Student: The target is a DUF4145 domain-containing protein from Cellvibrionales: MPIFFEDFERTENSDEIFGVMGRALVIATRFDSMCKTLARAIDLKFPALLQRISDSDFESLIEKSKKKYSTLDKSIKKIELSRDLFVILDDARKARNAVVHDLAIGLEGCVDTKLDEVGFLSEVSKCIFDLARGEVLISNLIQVFNGEEPMRSDRILAYRDGVVSWVIEK

The starting minibinder is: MSEEGLSREDREYIRMFDRLRELARLLREAREEGFSDEFLREIIQAYARNPGIDPRDLVEAMLRAERRRQ

Folding the sequences together gives this model.
Amino acid sequence: MPIFFEDFERTENSDEIFGVMGRALVIATRFDSMCKTLARAIDLKFPALLQRISDSDFESLIEKSKKKYSTLDKSIKKIELSRDLFVILDDARKARNAVVHDLAIGLEGCVDTKLDEVGFLSEVSKCIFDLARGEVLISNLIQVFNGEEPMRSDRILAYRDGVVSWVIEK
Amino acid sequence: MSEEGLSREDREYIRMFDRLRELARLLREAREEGFSDEFLREIIQAYARNPGIDPRDLVEAMLRAERRRQ
């Protein structure tokens, strides 16, 4: 039976790698929250369809909606975006799932001797790239829903790349 | 930086935000004309379902329909 402390030595290098994972989790959690916020906003402003539903059916739909948007996958599907926008959000969802479920598995044991650090950081970079693209899109949709000015187009790619650097760099 | 040398994917991504900014401007103008926030959010929902559509065409069509309903 593996003993936790025999497999998880803390060094300056391993602490840096876990810091990267911690920052990646922050970005993944931020994406989750923003998707749920947008999905709720759309659900509350879905009037044409809702006007054709009886009052009792409407109340039932509201209760189901409160439960439906507890997961990220349901939040993306509720938005009903075009194929191009859906692809960006779906890539971000997959990246979020990889950060939450997959990347930490590769950190088992002695990081300094067992981890392919170049491969790991490359994978994290890819995940954060996809998450940042999705986050920028969701953030700007929320801004338009709120009657606010969306981010300037000439800042979009710099924002994305800055989020990646924030996660990867010390 | 300059758009030259950007991948096709990055250029299409940027164009999406150009359309969002145009939509935001058109919605602000409609709000100044007196259209309700509820109606303007319907325009945003329609755009989110059809983000390839020219925002000017979408907003013009929806404002015209709303004026006729009133």

All structures and effects here are predictions, with no binding measurements behind them.

What does Leu23Phe/Ala48Leu/Arg49Ala do?

Tutor: It is predicted to strengthen binding and becomes the working design. The binder shifts, Phe23 settles against target Val144, and Leu48 reaches target Leu141, while position 49 loses its faint contacts. Fuller hydrophobic packing may explain the gain, though no change is isolated.

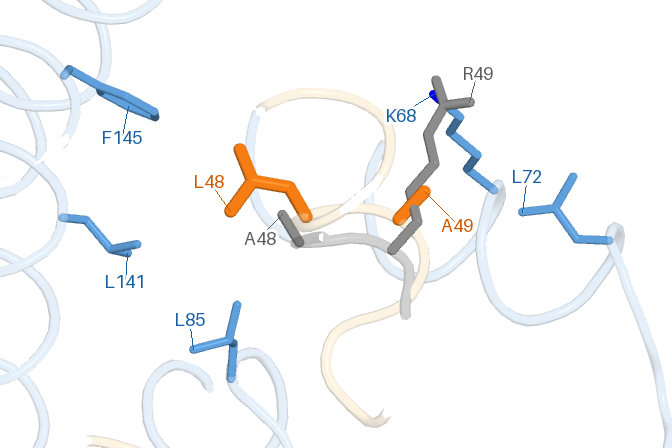
Arg49Ala and Ala48Leu near target Leu85, Leu141 and Phe145, with the old binder overlaid on the new pose, old side chains gray, new ones orange and target residues blue. Only one of the repeated predictions is pictured each time, with dashes for its possible hydrogen bonds; the text goes by what most predictions agree on, which may be fewer bonds.

Student: What about Arg21His, in the first helix?

Tutor: Predicted binding is essentially unchanged, so Arg21 stays. Histidine keeps the hydrogen bond to target Met151's backbone and trades contacts with target Arg152 and Ser153 for Pro150, apparently an even exchange.

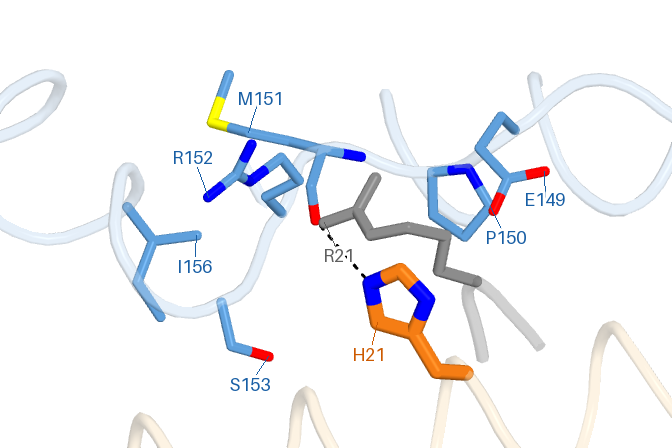
Arg21His beside target Pro150, Met151, Arg152 and Ser153.

Student: And Leu6Thr/Tyr13Arg/Ile44Val?

Tutor: That variant is expected to be a much weaker binder and is dropped. No reliable pose emerges. Previously, Leu6 met target Leu157, Ile44 met target Phe145, and Tyr13 lay among target Ile88, Arg133, Ile156 and Leu157. Arginine probably suits that largely greasy site poorly, but the other changes also remove hydrophobic bulk.

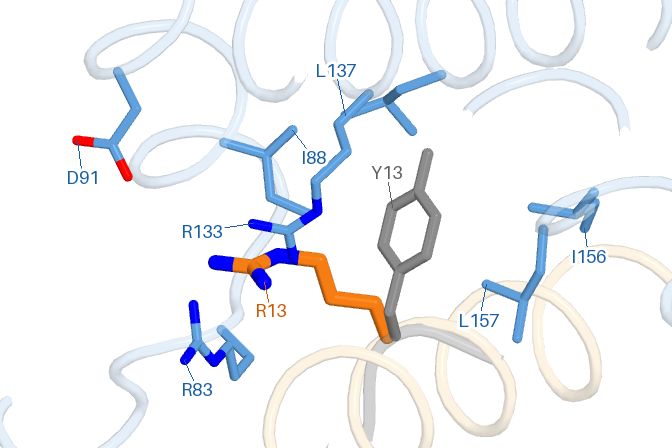
Tyr13Arg overlaid on the earlier design's pose, near target Ile88, Arg133 and Leu157.

Student: How does Pro51Phe fare, in the loop after the second helix?

Tutor: It is predicted to strengthen binding and is kept. Proline touched target Asp84 and Phe86; in a shifted pose, phenylalanine rests against target Leu85, plausibly burying more nonpolar surface.

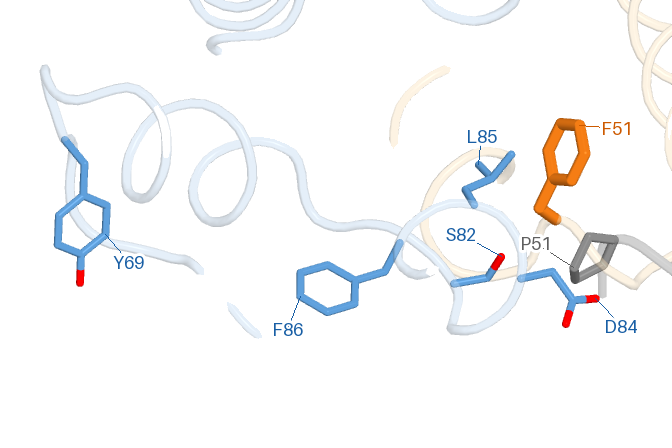
Pro51Phe near target Asp84, Leu85 and Phe86.

Student: What happens with Phe17Met/Arg41Gly?

Tutor: We expect a stronger binder, so both join the working design. Met17 retains target Leu137 and Ile156 but gives up Val136 and Asn140, and Gly41 loses arginine's hydrogen bond to target Ala41's backbone. The binder moves, bringing its Ile14 against target Ser153 and Ile156. Flexible methionine may allow better seating, though either change could be responsible.

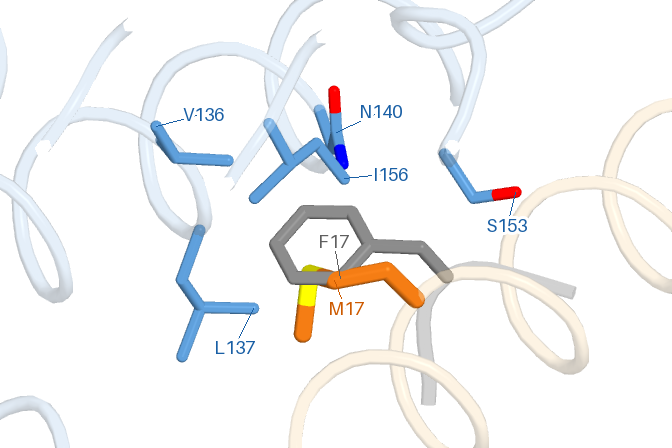
Phe17Met among target Val136, Leu137, Asn140 and Ile156.

Student: And Phe23Leu/Leu27Phe?

Tutor: The pair is predicted to weaken binding and is set aside. Both residues touch target Val144, which Leu27 only grazed, but the pose shifts and binder Ile14 loses those new contacts. Bulk at 27 may displace the helix.

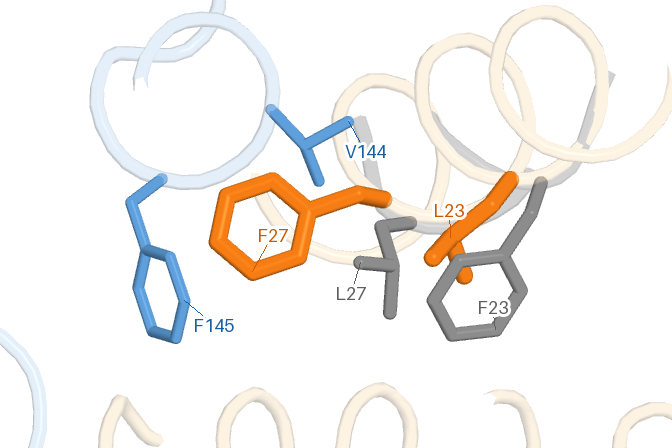
Leu27Phe and Phe23Leu beside target Val144 and Phe145.

Student: What comes of Arg21Pro/Phe23Arg/Ala49Val?

Tutor: A far weaker binder is expected, with no dependable pose, so nothing is kept. Arg21 had formed a salt bridge with target Glu149 and a hydrogen bond to target Pro150's backbone. Proline can supply neither and tends to break helices, while Arg23 would bring charge beside target Val144. Val49, replacing an alanine against target Glu80, cannot be judged separately.

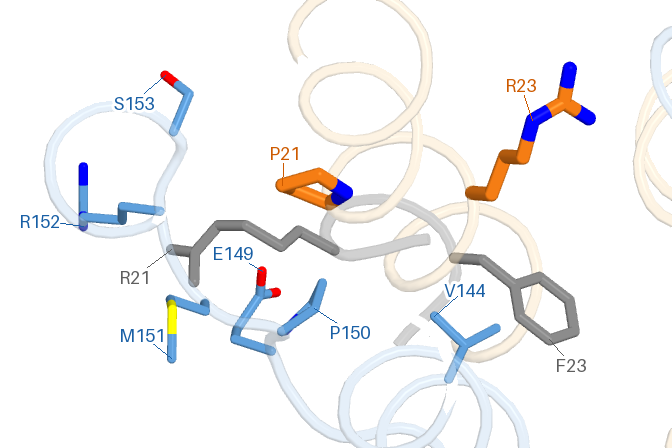
Arg21Pro and Phe23Arg near target Val144, Glu149 and Pro150.

Student: What about Leu6Phe/Asp10His/Arg68Glu?

Tutor: This is predicted to weaken binding sharply and is discarded. The binder has no trustworthy placement. Leu6 and Asp10 both touched target Leu157, and Asp10 paired with target Arg160, so losing that negative charge is a plausible cause. Arg68 had no stable target contact.

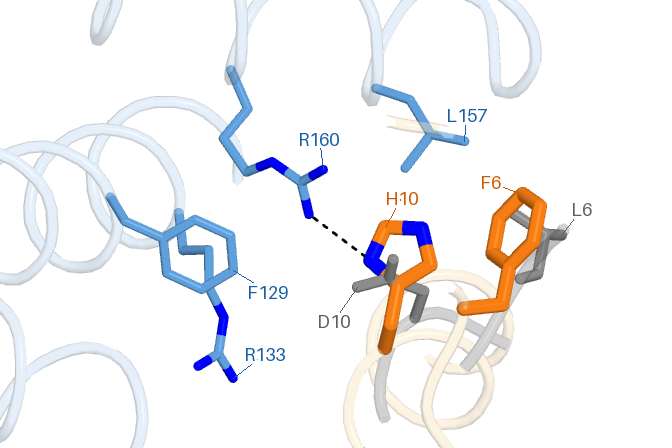
Asp10His and Leu6Phe near target Leu157 and Arg160.

Student: And Asp18Glu/Phe23Leu/Glu66His?

Tutor: Together they are predicted to strengthen binding, and they carry forward. Glu18 leans against target Ser153 where aspartate made a hydrogen bond, Leu23 only brushes target Val144, and position 66 stays off the interface. These contacts don't explain the gain, but phenylalanine at 23 seems dispensable.

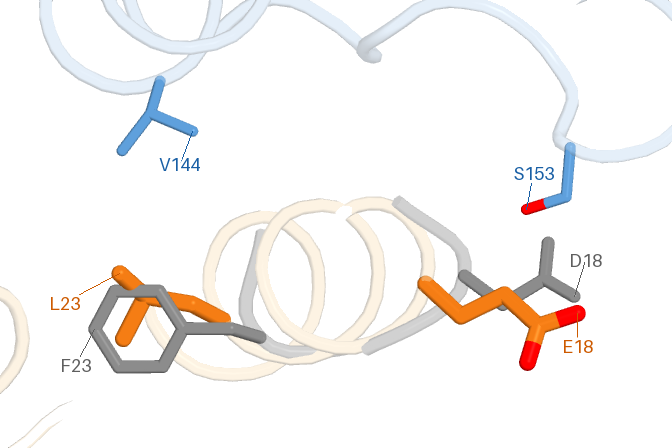
Asp18Glu and Phe23Leu beside target Ser153 and Val144.

Student: How does Arg21Leu/Asp57Leu do?

Tutor: It is expected to be a much weaker binder and is not adopted. Leu21 still touches target Glu149 and Pro150, but without arginine's salt bridge or hydrogen bond. That may be the cost, although Leu57, away from the target, could disturb the binder itself.

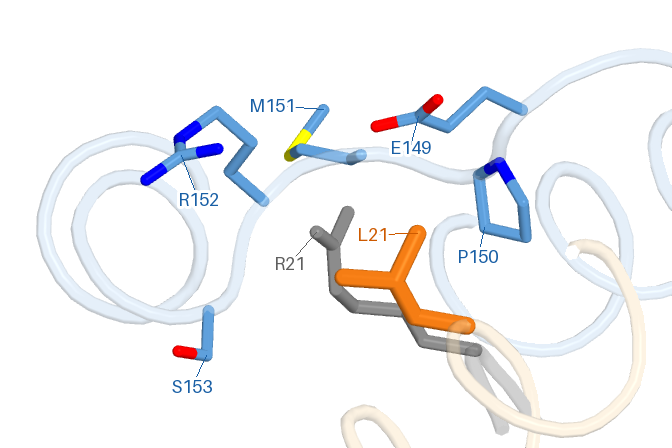
Arg21Leu beside target Glu149, Pro150 and Arg152.

Student: What of Tyr13Leu/Glu42Gln/Leu48Tyr?

Tutor: These are predicted to weaken binding, so the working design stands. Leu13 keeps tyrosine's neighbors but loses its hydrogen bond to target Arg133's backbone. As the pose shifts, Gln42 reaches target Leu49, while Tyr48 hydrogen-bonds to target Leu141's backbone but loses target Leu81, Ser82 and Leu85. Tyrosine may fit that pocket less well than leucine.

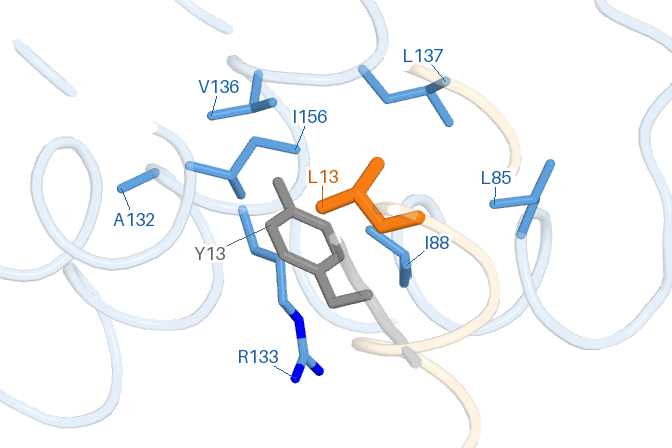
Tyr13Leu among target Ile88, Arg133, Val136 and Ile156.

Student: And Glu9Lys/Arg21Ala/Ile44Glu?

Tutor: A weaker binder is expected, and we leave it behind. Position 9 remains at the fringe of target Arg133, and Ala21 loses arginine's polar bonds. Glu44 gains a salt bridge with target Lys45 but loses target Val144. The new pairing apparently cannot offset the losses.

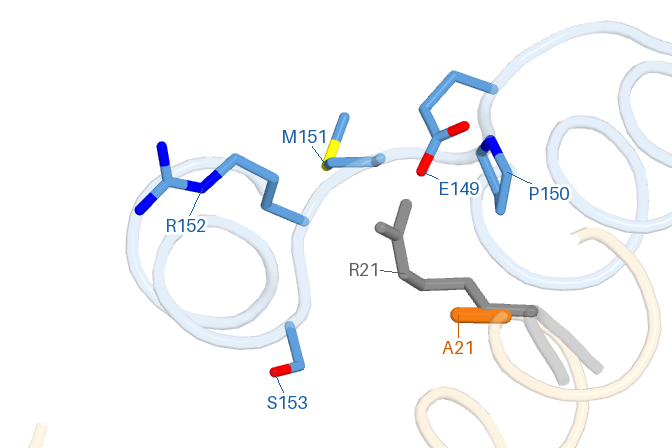
Arg21Ala near target Glu149, Pro150 and Arg152.

Student: What does Arg21Tyr/Ala61Gln do?

Tutor: Predicted binding stays about level, so neither is retained. Tyr21 lies along the same target loop and hydrogen-bonds to its Glu149, while position 61 makes no lasting contact. Taken with histidine, this suggests that hydrogen bonding at 21 matters more than positive charge.

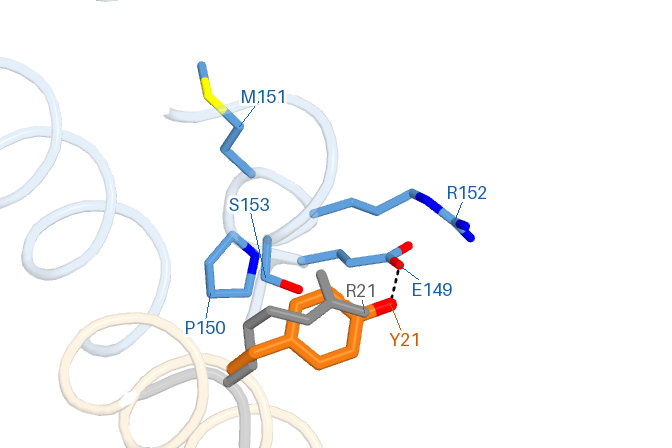
Arg21Tyr beside target Glu149, Pro150 and Arg152.

Student: What about Gln45Phe/Gly52Pro?

Tutor: This variant is expected to be a stronger binder and becomes the working design. Gln45 touched only target Leu49, whereas phenylalanine also reaches target Ile42, Ile79 and Phe145, a hydrophobic cluster suited to an aromatic ring. Pro52 hardly meets the target but may stiffen the loop, where binder Phe51 gains a backbone hydrogen bond to target Ser82. Either could contribute.

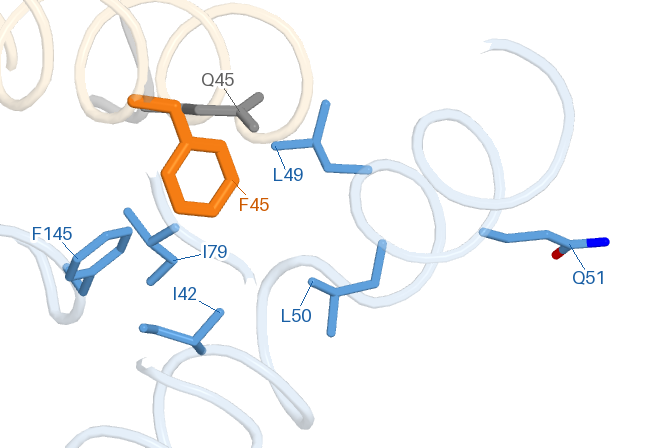
Gln45Phe among target Ile42, Leu49, Ile79 and Phe145.

Student: And Ile14Val?

Tutor: No real change in binding is predicted, and Ile14 remains. Valine still reaches target Leu157, so the extra carbon appears to matter little.

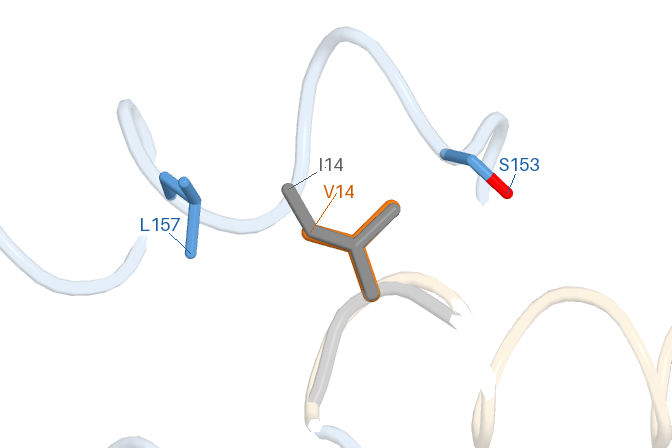
Ile14Val near target Ser153 and Leu157.

Student: How about Ser2Asp/Arg15Gly?

Tutor: Binding is expected to be much the same, and they are not kept. Neither position holds a steady contact with the target, before or after.

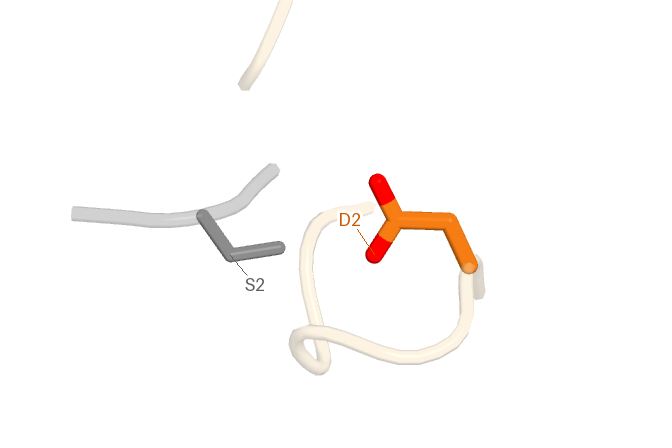
Ser2Asp, with the old binder overlaid on the new pose and no target residue close enough to draw.

Student: Which design is best overall?

Tutor: The working design that gained Gln45Phe/Gly52Pro. It has a confidently modelled interface and is expected to be a far stronger binder than the start: MSEEGLSREDREYIRMMERLRELARLLREAREEGFSDEFLGEIIFAYLANFPIDPRDLVEAMLRAHRRRQ

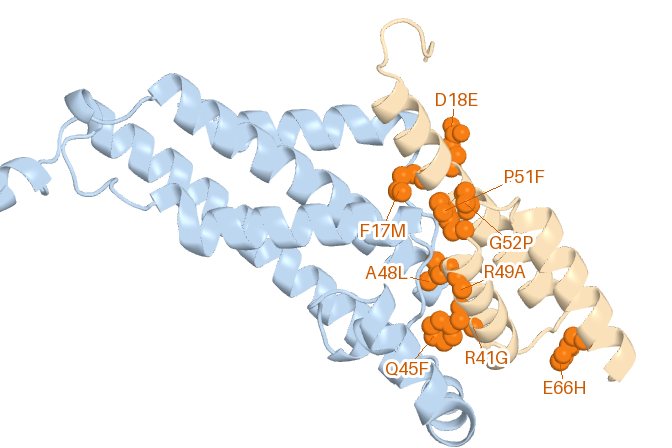
The final complex, with the target pale blue, the binder pale orange and side chains that differ from the start as orange spheres.

Student: What does this target want from a binder?

Tutor: The predictions favor broad hydrophobic coverage with well-placed polar anchors. On the binder's second helix and following loop, that means Ile44 against target Val144 and Phe145, Phe45 in the cluster around target Ile42 and Ile79, Leu48 between target Leu85 and Leu141, and Phe51 beside target Leu85.

On the first helix, they favor Met17 against target Leu137 and Ile156, and isoleucine or valine at 14 against target Leu157. The anchors are Asp10, pairing with target Arg160; Tyr13, combining packing with a hydrogen bond to target Arg133's backbone; and a hydrogen-bonding residue at 21 facing the target's Glu149 to Arg152 loop, where arginine, histidine and tyrosine all serve.

They disfavor nonpolar residues at 21, losing the acid at 10, charge at 13, 23 or 44, and aromatic bulk at 27 or 48. Each of those cautions is tentative, because it comes from variants with several changes.